# Fitting an antibody to a phage tail protein

A methionine on a helix of the target, a Bacteroidota phage tail protein, meets both the heavy and light chains of our starting antibody Fv. Nothing here is measured: structures and binding effects alike are model predictions.

Target: MHLRKTYRIELNGVKIGTTDFEFADTPMGVIHGKINFENLESPYELFKSHCKKHNVVINQDNKEFKFIDTQVIPELKVYLENGTELNGWGGAITGMEKDDFEIQFGGITSELMQKEFKHHYDKYYGTE

Starting design: VH: QVQLQESGPGLVKPSQTLSLTCSFSGFDETRFSPSLGWIRQPSGKGLEWLAYILGHGIAKYNPSLKSRLTISKDTSKNQVSLKITSVTAADTAVYFCARQHNGFIEYWGQGTLVTVSS VL: DIQMTQSTSSLSASVGDRVTITCRASQRNFNRNAWYQQKPGKAVKLLIYYASQKASGVPSRFSGSGSGTDYTLTISSLQQEDFATYFCQQSTSPPFTFGQGTKLEIK

Numbering is sequential along each chain. Each variant is built on the template, the best design so far.

## 1. Heavy Tyr52→Ser, light Tyr50→Phe

Problem: Heavy Tyr52 hydrogen-bonds to target Asp69; light Tyr50 rests on target Trp89. Where does this variant land against the template?

Solution: Below it in predicted binding. No reliable pose emerges, so contacts cannot explain why.

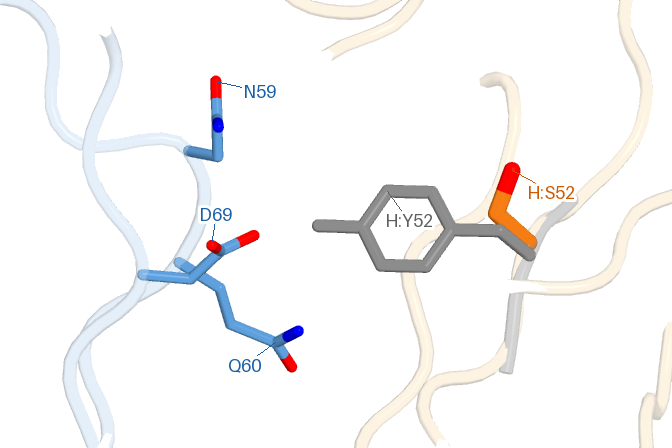
Heavy Tyr52→Ser overlaid on the template's pose, with the old side chain gray, the new orange, and target Gln60 and Asp69 blue. Each close-up shows one of several predicted models, with close polar atoms joined by dashes; the text goes by what most predictions agree on, which may be fewer bonds.

## 2. Heavy Glu106→Ala, light Thr92→Tyr

Problem: Glu106 in CDR-H3 touches target Asp25 and Met28; light Thr92's backbone hydrogen-bonds to target Gln71. How does binding compare after these mutations?

Solution: It is predicted to be far better, and this becomes the template. Alanine keeps the Met28 contact, tyrosine meets target Val57, and heavy Asn102 gains hydrogen bonds to target Asn59, Thr70 and Gln71. Relieving repulsion with Asp25 probably helps, though neither mutation is tested alone.

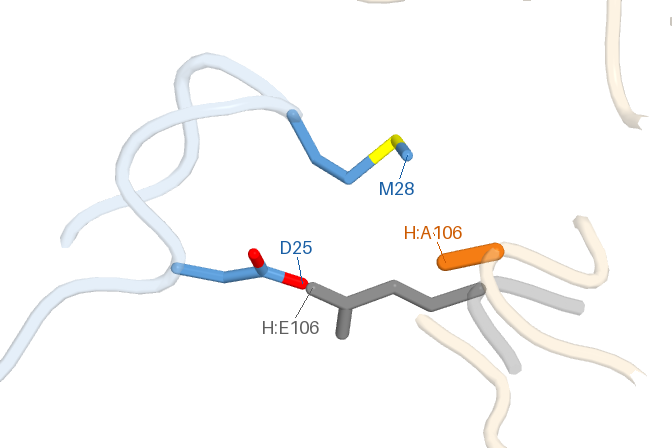
Heavy Glu106→Ala beside target Asp25 and Met28.

## 3. Heavy Arg31→His, light Pro94→Asp

Problem: Arg31 in CDR-H1 forms a salt bridge with target Asp100; light Pro94 touches target Asn59. Which way does affinity shift?

Solution: Sharply downward, the model predicts. Histidine offers Asp100 a hydrogen bond instead, and the new aspartate finds no lasting partner. Losing the charge pair may contribute.

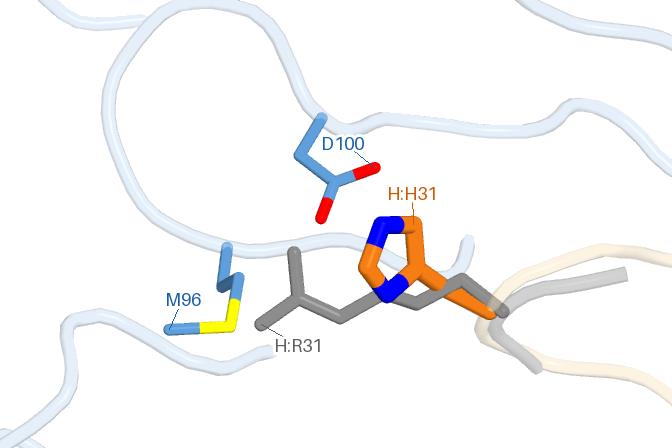
Heavy Arg31→His near target Met96 and Asp100.

## 4. Heavy Thr30→Asp, heavy Arg31→Thr

Problem: Heavy Thr30 touches target Phe23 and hydrogen-bonds to target Glu102, while Arg31 pairs with target Asp100. Does replacing both hurt?

Solution: Yes, predicted binding suffers. The aspartate makes no stable contact, and the new threonine lies against Phe23. This acidic patch probably disfavors a more negative loop.

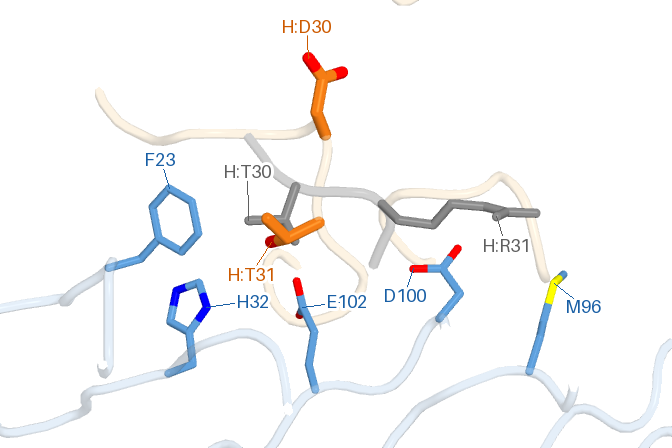
Heavy Thr30→Asp and Arg31→Thr with target Phe23, Asp100 and Glu102.

## 5. Heavy Ser33→Phe, light Gln53→Leu

Problem: Heavy Ser33 grazes target His32; Gln53 in CDR-L2 touches target Gly107. Is binding enhanced?

Solution: No, it is predicted to be greatly diminished. Leucine reaches target Trp89, but phenylalanine settles against nothing on the target. Its bulk may disturb CDR-H1.

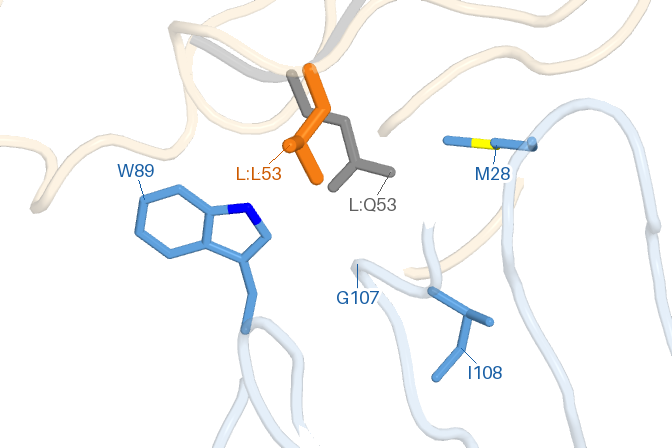
Light Gln53→Leu near target Trp89 and Gly107.

## 6. Heavy Thr30→Asp, heavy Asn102→Met

Problem: Heavy Thr30 hydrogen-bonds to target Glu102, and Asn102 in CDR-H3 to target Asn59, Gln71 and the Thr70 backbone. Is association disrupted?

Solution: Yes, in the model. Methionine trades those polar bonds for packing around target Val30, Trp89 and Ala92. Aspartate bonds to target His32 but sits near the like-charged Glu102. Either change could be costly.

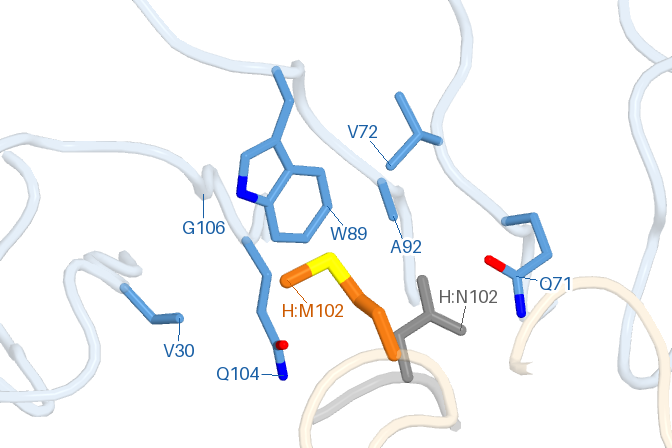
Heavy Asn102→Met among target Val30, Gln71, Trp89 and Ala92.

## 7. Heavy Tyr52→Trp, heavy Tyr107→Phe

Problem: Tyr52 in CDR-H2 hydrogen-bonds to target Gln60 and Asp69, and Tyr107 in CDR-H3 to target Asp25. Where does this variant land?

Solution: Far below the template in predicted binding. Tryptophan holds no contact, phenylalanine shifts to target Pro27, and heavy Asn102 loses hydrogen bonds. Aromatic rings without the hydroxyls seem insufficient.

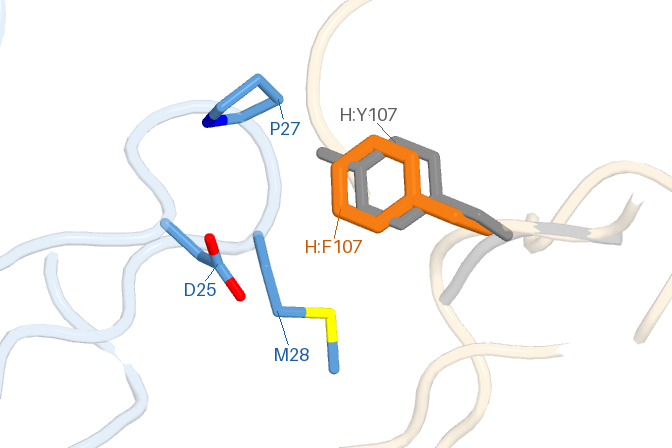
Heavy Tyr107→Phe beside target Asp25, Pro27 and Met28.

## 8. Heavy Thr30→Val, heavy Asn102→Leu

Problem: Heavy Thr30 bonds to target Glu102, and heavy Asn102 to target Asn59, Thr70 and Gln71. How do nonpolar replacements compare?

Solution: They are predicted to bind far worse. Valine touches target Phe23 and His32, and leucine target Trp89 and Ala92. Greasy contacts apparently cannot repay the lost hydrogen bonds.

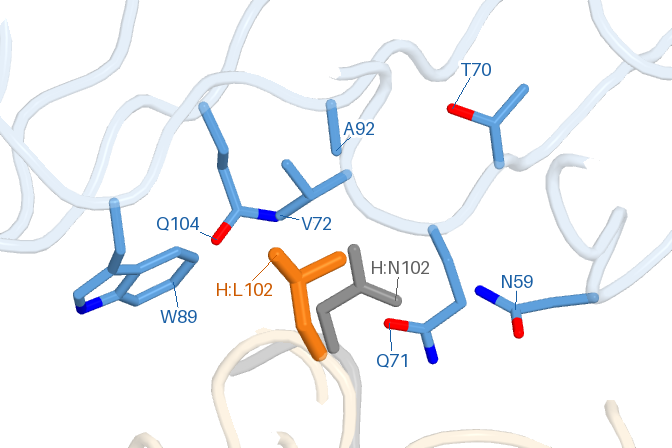
Heavy Asn102→Leu among target Asn59, Gln71, Trp89 and Ala92.

## 9. Heavy Arg31→Ser, heavy His101→Ile

Problem: Heavy Arg31 pairs with target Asp100; His101 in CDR-H3 hydrogen-bonds to target Asp25. Which way does affinity move?

Solution: Steeply downward, by prediction. Serine bonds to target His32 and Glu102, while isoleucine touches Asp25 without bonding. Both target aspartates lose a polar partner, a plausible cause.

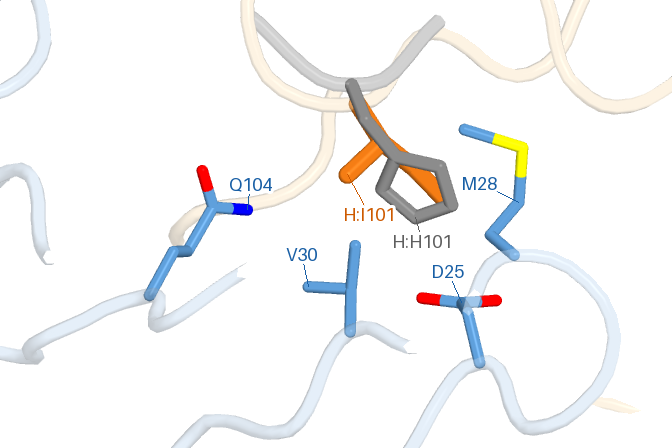
Heavy His101→Ile near target Asp25 and Val30.

## 10. Heavy Tyr107→Asn, light Ser56→Glu

Problem: Heavy Tyr107 contacts target Asp25 and Met28; light Ser56 shares a backbone hydrogen bond with target Pro27. Do these mutations hurt?

Solution: Yes, modelled binding suffers badly. Glutamate keeps the backbone bond and adds a hydrogen bond to target Tyr125, but asparagine, perhaps too short, loses the tyrosine's contacts.

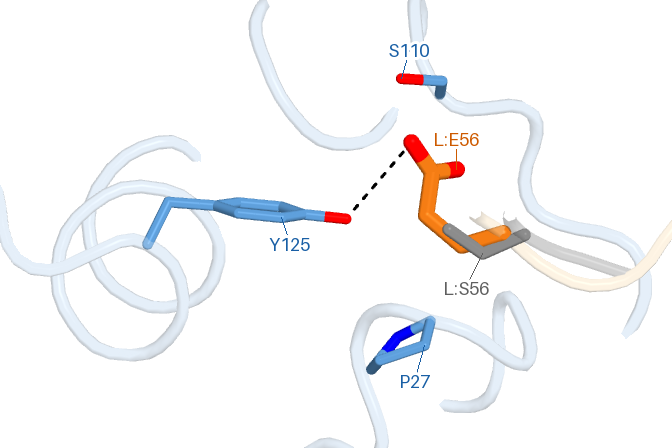
Light Ser56→Glu with target Pro27 and Tyr125.

## 11. Heavy Arg31→Ser, heavy Phe32→Leu

Problem: Heavy Arg31 pairs with target Asp100, while neighboring Phe32 nestles among target Phe67, Thr94, Gly95, Met96, Asp100 and Glu102. Is binding enhanced?

Solution: No, computed binding is much diminished. Serine again bonds to target His32 and Glu102, and leucine retains only Asp100 and Glu102. Poorer filling probably compounds the missing salt bridge.

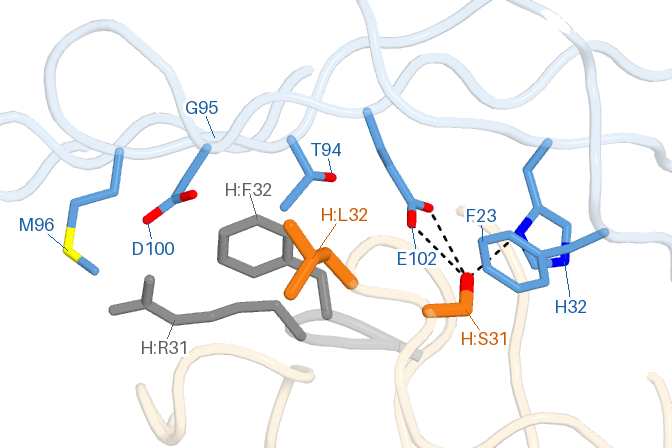
Heavy Arg31→Ser and Phe32→Leu near target Met96, Asp100 and Glu102.

## 12. Heavy Arg31→Asn, heavy Phe32→Pro

Problem: The same heavy pair supplies the bridge to target Asp100 and the ring against target Phe67. Do these replacements disrupt association?

Solution: Yes, severely, the model predicts. The pose is too uncertain to explain the drop, though proline could reshape the loop.

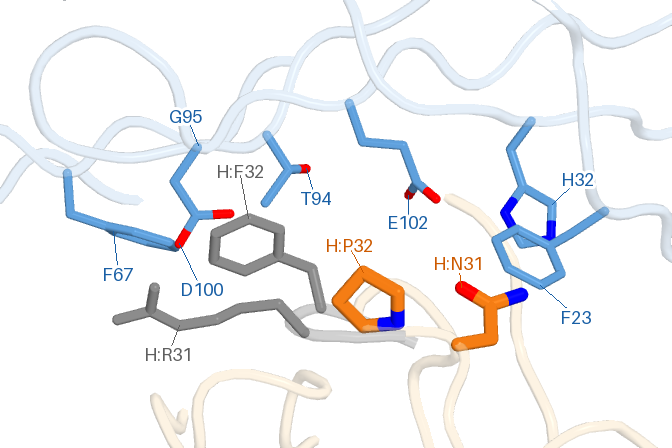
Heavy Arg31→Asn and Phe32→Pro with target Phe67, Asp100 and Glu102.

## 13. Heavy Phe32→His, light Tyr50→Arg

Problem: Heavy Phe32 covers the target strand around Gly95; light Tyr50 leans on target Trp89. Where does this variant land?

Solution: Far below the template in expected binding. Without a trustworthy pose, weaker hydrophobic packing is only a guess.

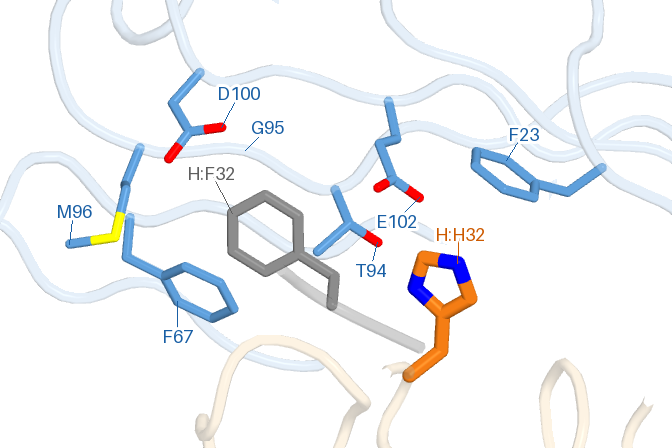
Heavy Phe32→His overlaid on the template's pose, near target Phe67, Gly95 and Met96.

## 14. Heavy Phe32→Pro, heavy His101→Ile

Problem: Heavy Phe32 lies against target Phe67 and Met96; heavy His101 bonds to target Asp25. How does this variant compare?

Solution: It is predicted to bind far worse. Proline reaches only target Thr94 and Glu102; isoleucine touches target Asp25, Met28 and Val30 without hydrogen bonding. Both the missing ring and the missing bond may matter.

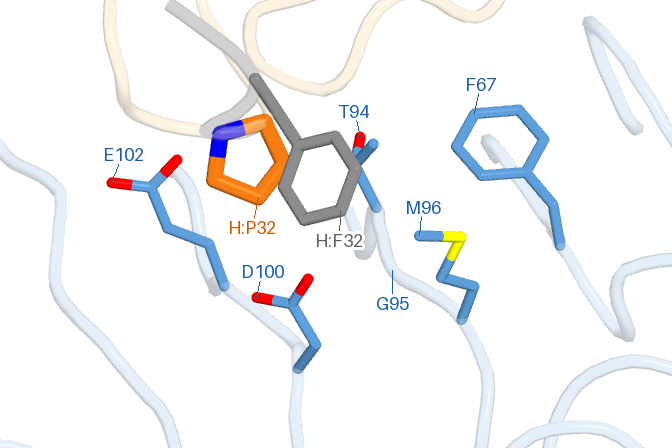
Heavy Phe32→Pro beside target Phe67, Thr94 and Glu102.

## 15. Light Gln53→Phe, light Ala55→Pro

Problem: In CDR-L2, Gln53 touches target Gly107 and Ala55 touches target Met28. Which way does affinity shift?

Solution: Upward, by prediction, and both mutations are kept. Phenylalanine spreads over target Gly29, Gly107, Ile108 and Thr109, proline stays on Met28, and light Tyr49 gains a bond to Gly107's backbone. Glycines plausibly leave room for a flat ring, while proline may stiffen the loop; their contributions cannot be separated.

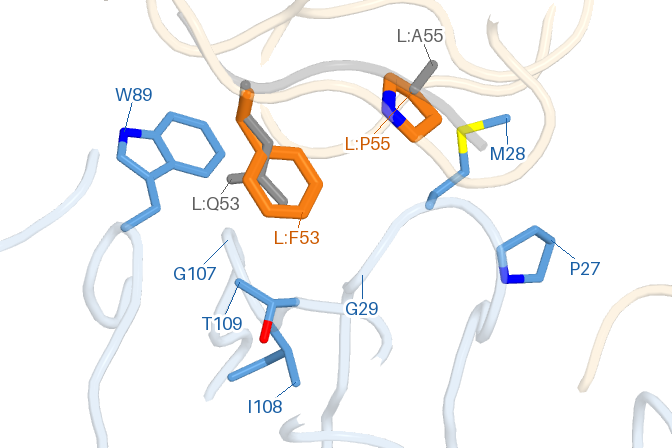
Light Gln53→Phe and Ala55→Pro with target Met28, Gly29, Gly107, Ile108 and Thr109.

## What this target wants

The best design combines heavy Glu106→Ala with light Gln53→Phe, Ala55→Pro and Thr92→Tyr. Its interface is confidently modelled, and it is predicted to bind far better than the start.

Final design: VH: QVQLQESGPGLVKPSQTLSLTCSFSGFDETRFSPSLGWIRQPSGKGLEWLAYILGHGIAKYNPSLKSRLTISKDTSKNQVSLKITSVTAADTAVYFCARQHNGFIAYWGQGTLVTVSS VL: DIQMTQSTSSLSASVGDRVTITCRASQRNFNRNAWYQQKPGKAVKLLIYYASFKPSGVPSRFSGSGSGTDYTLTISSLQQEDFATYFCQQSYSPPFTFGQGTKLEIK

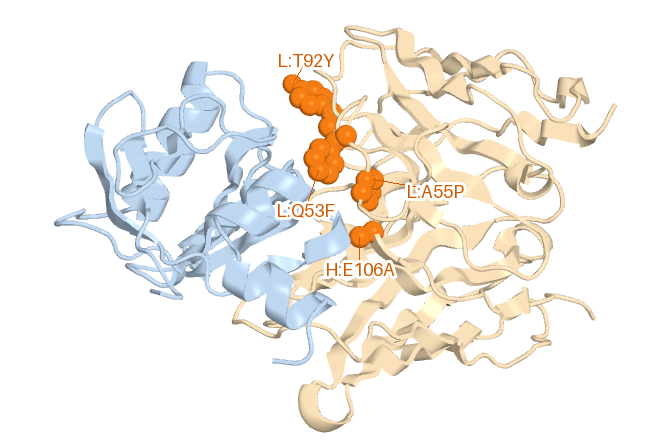
The final complex, with the target pale blue, the binder pale orange and mutated side chains as orange spheres.

On the heavy chain, the predictions favor a phenylalanine ring at 32, arginine at 31 facing target Asp100, and a small neutral residue at 106. They also favor hydrogen-bonding side chains: Thr30 for target Glu102, Tyr52 for target Asp69, His101 and Tyr107 for target Asp25, and Asn102 for target Asn59 and Gln71.

On the light chain they favor packing, with Phe53 over the target's glycines, Pro55 on target Met28 and Tyr92 on target Val57.

Because mutations come in pairs, each preference is an inference. Together, the predictions argue against acids beside target Asp25 or Glu102, bulk at heavy 33, and trading the heavy chain's hydrogen bonds for nonpolar contact.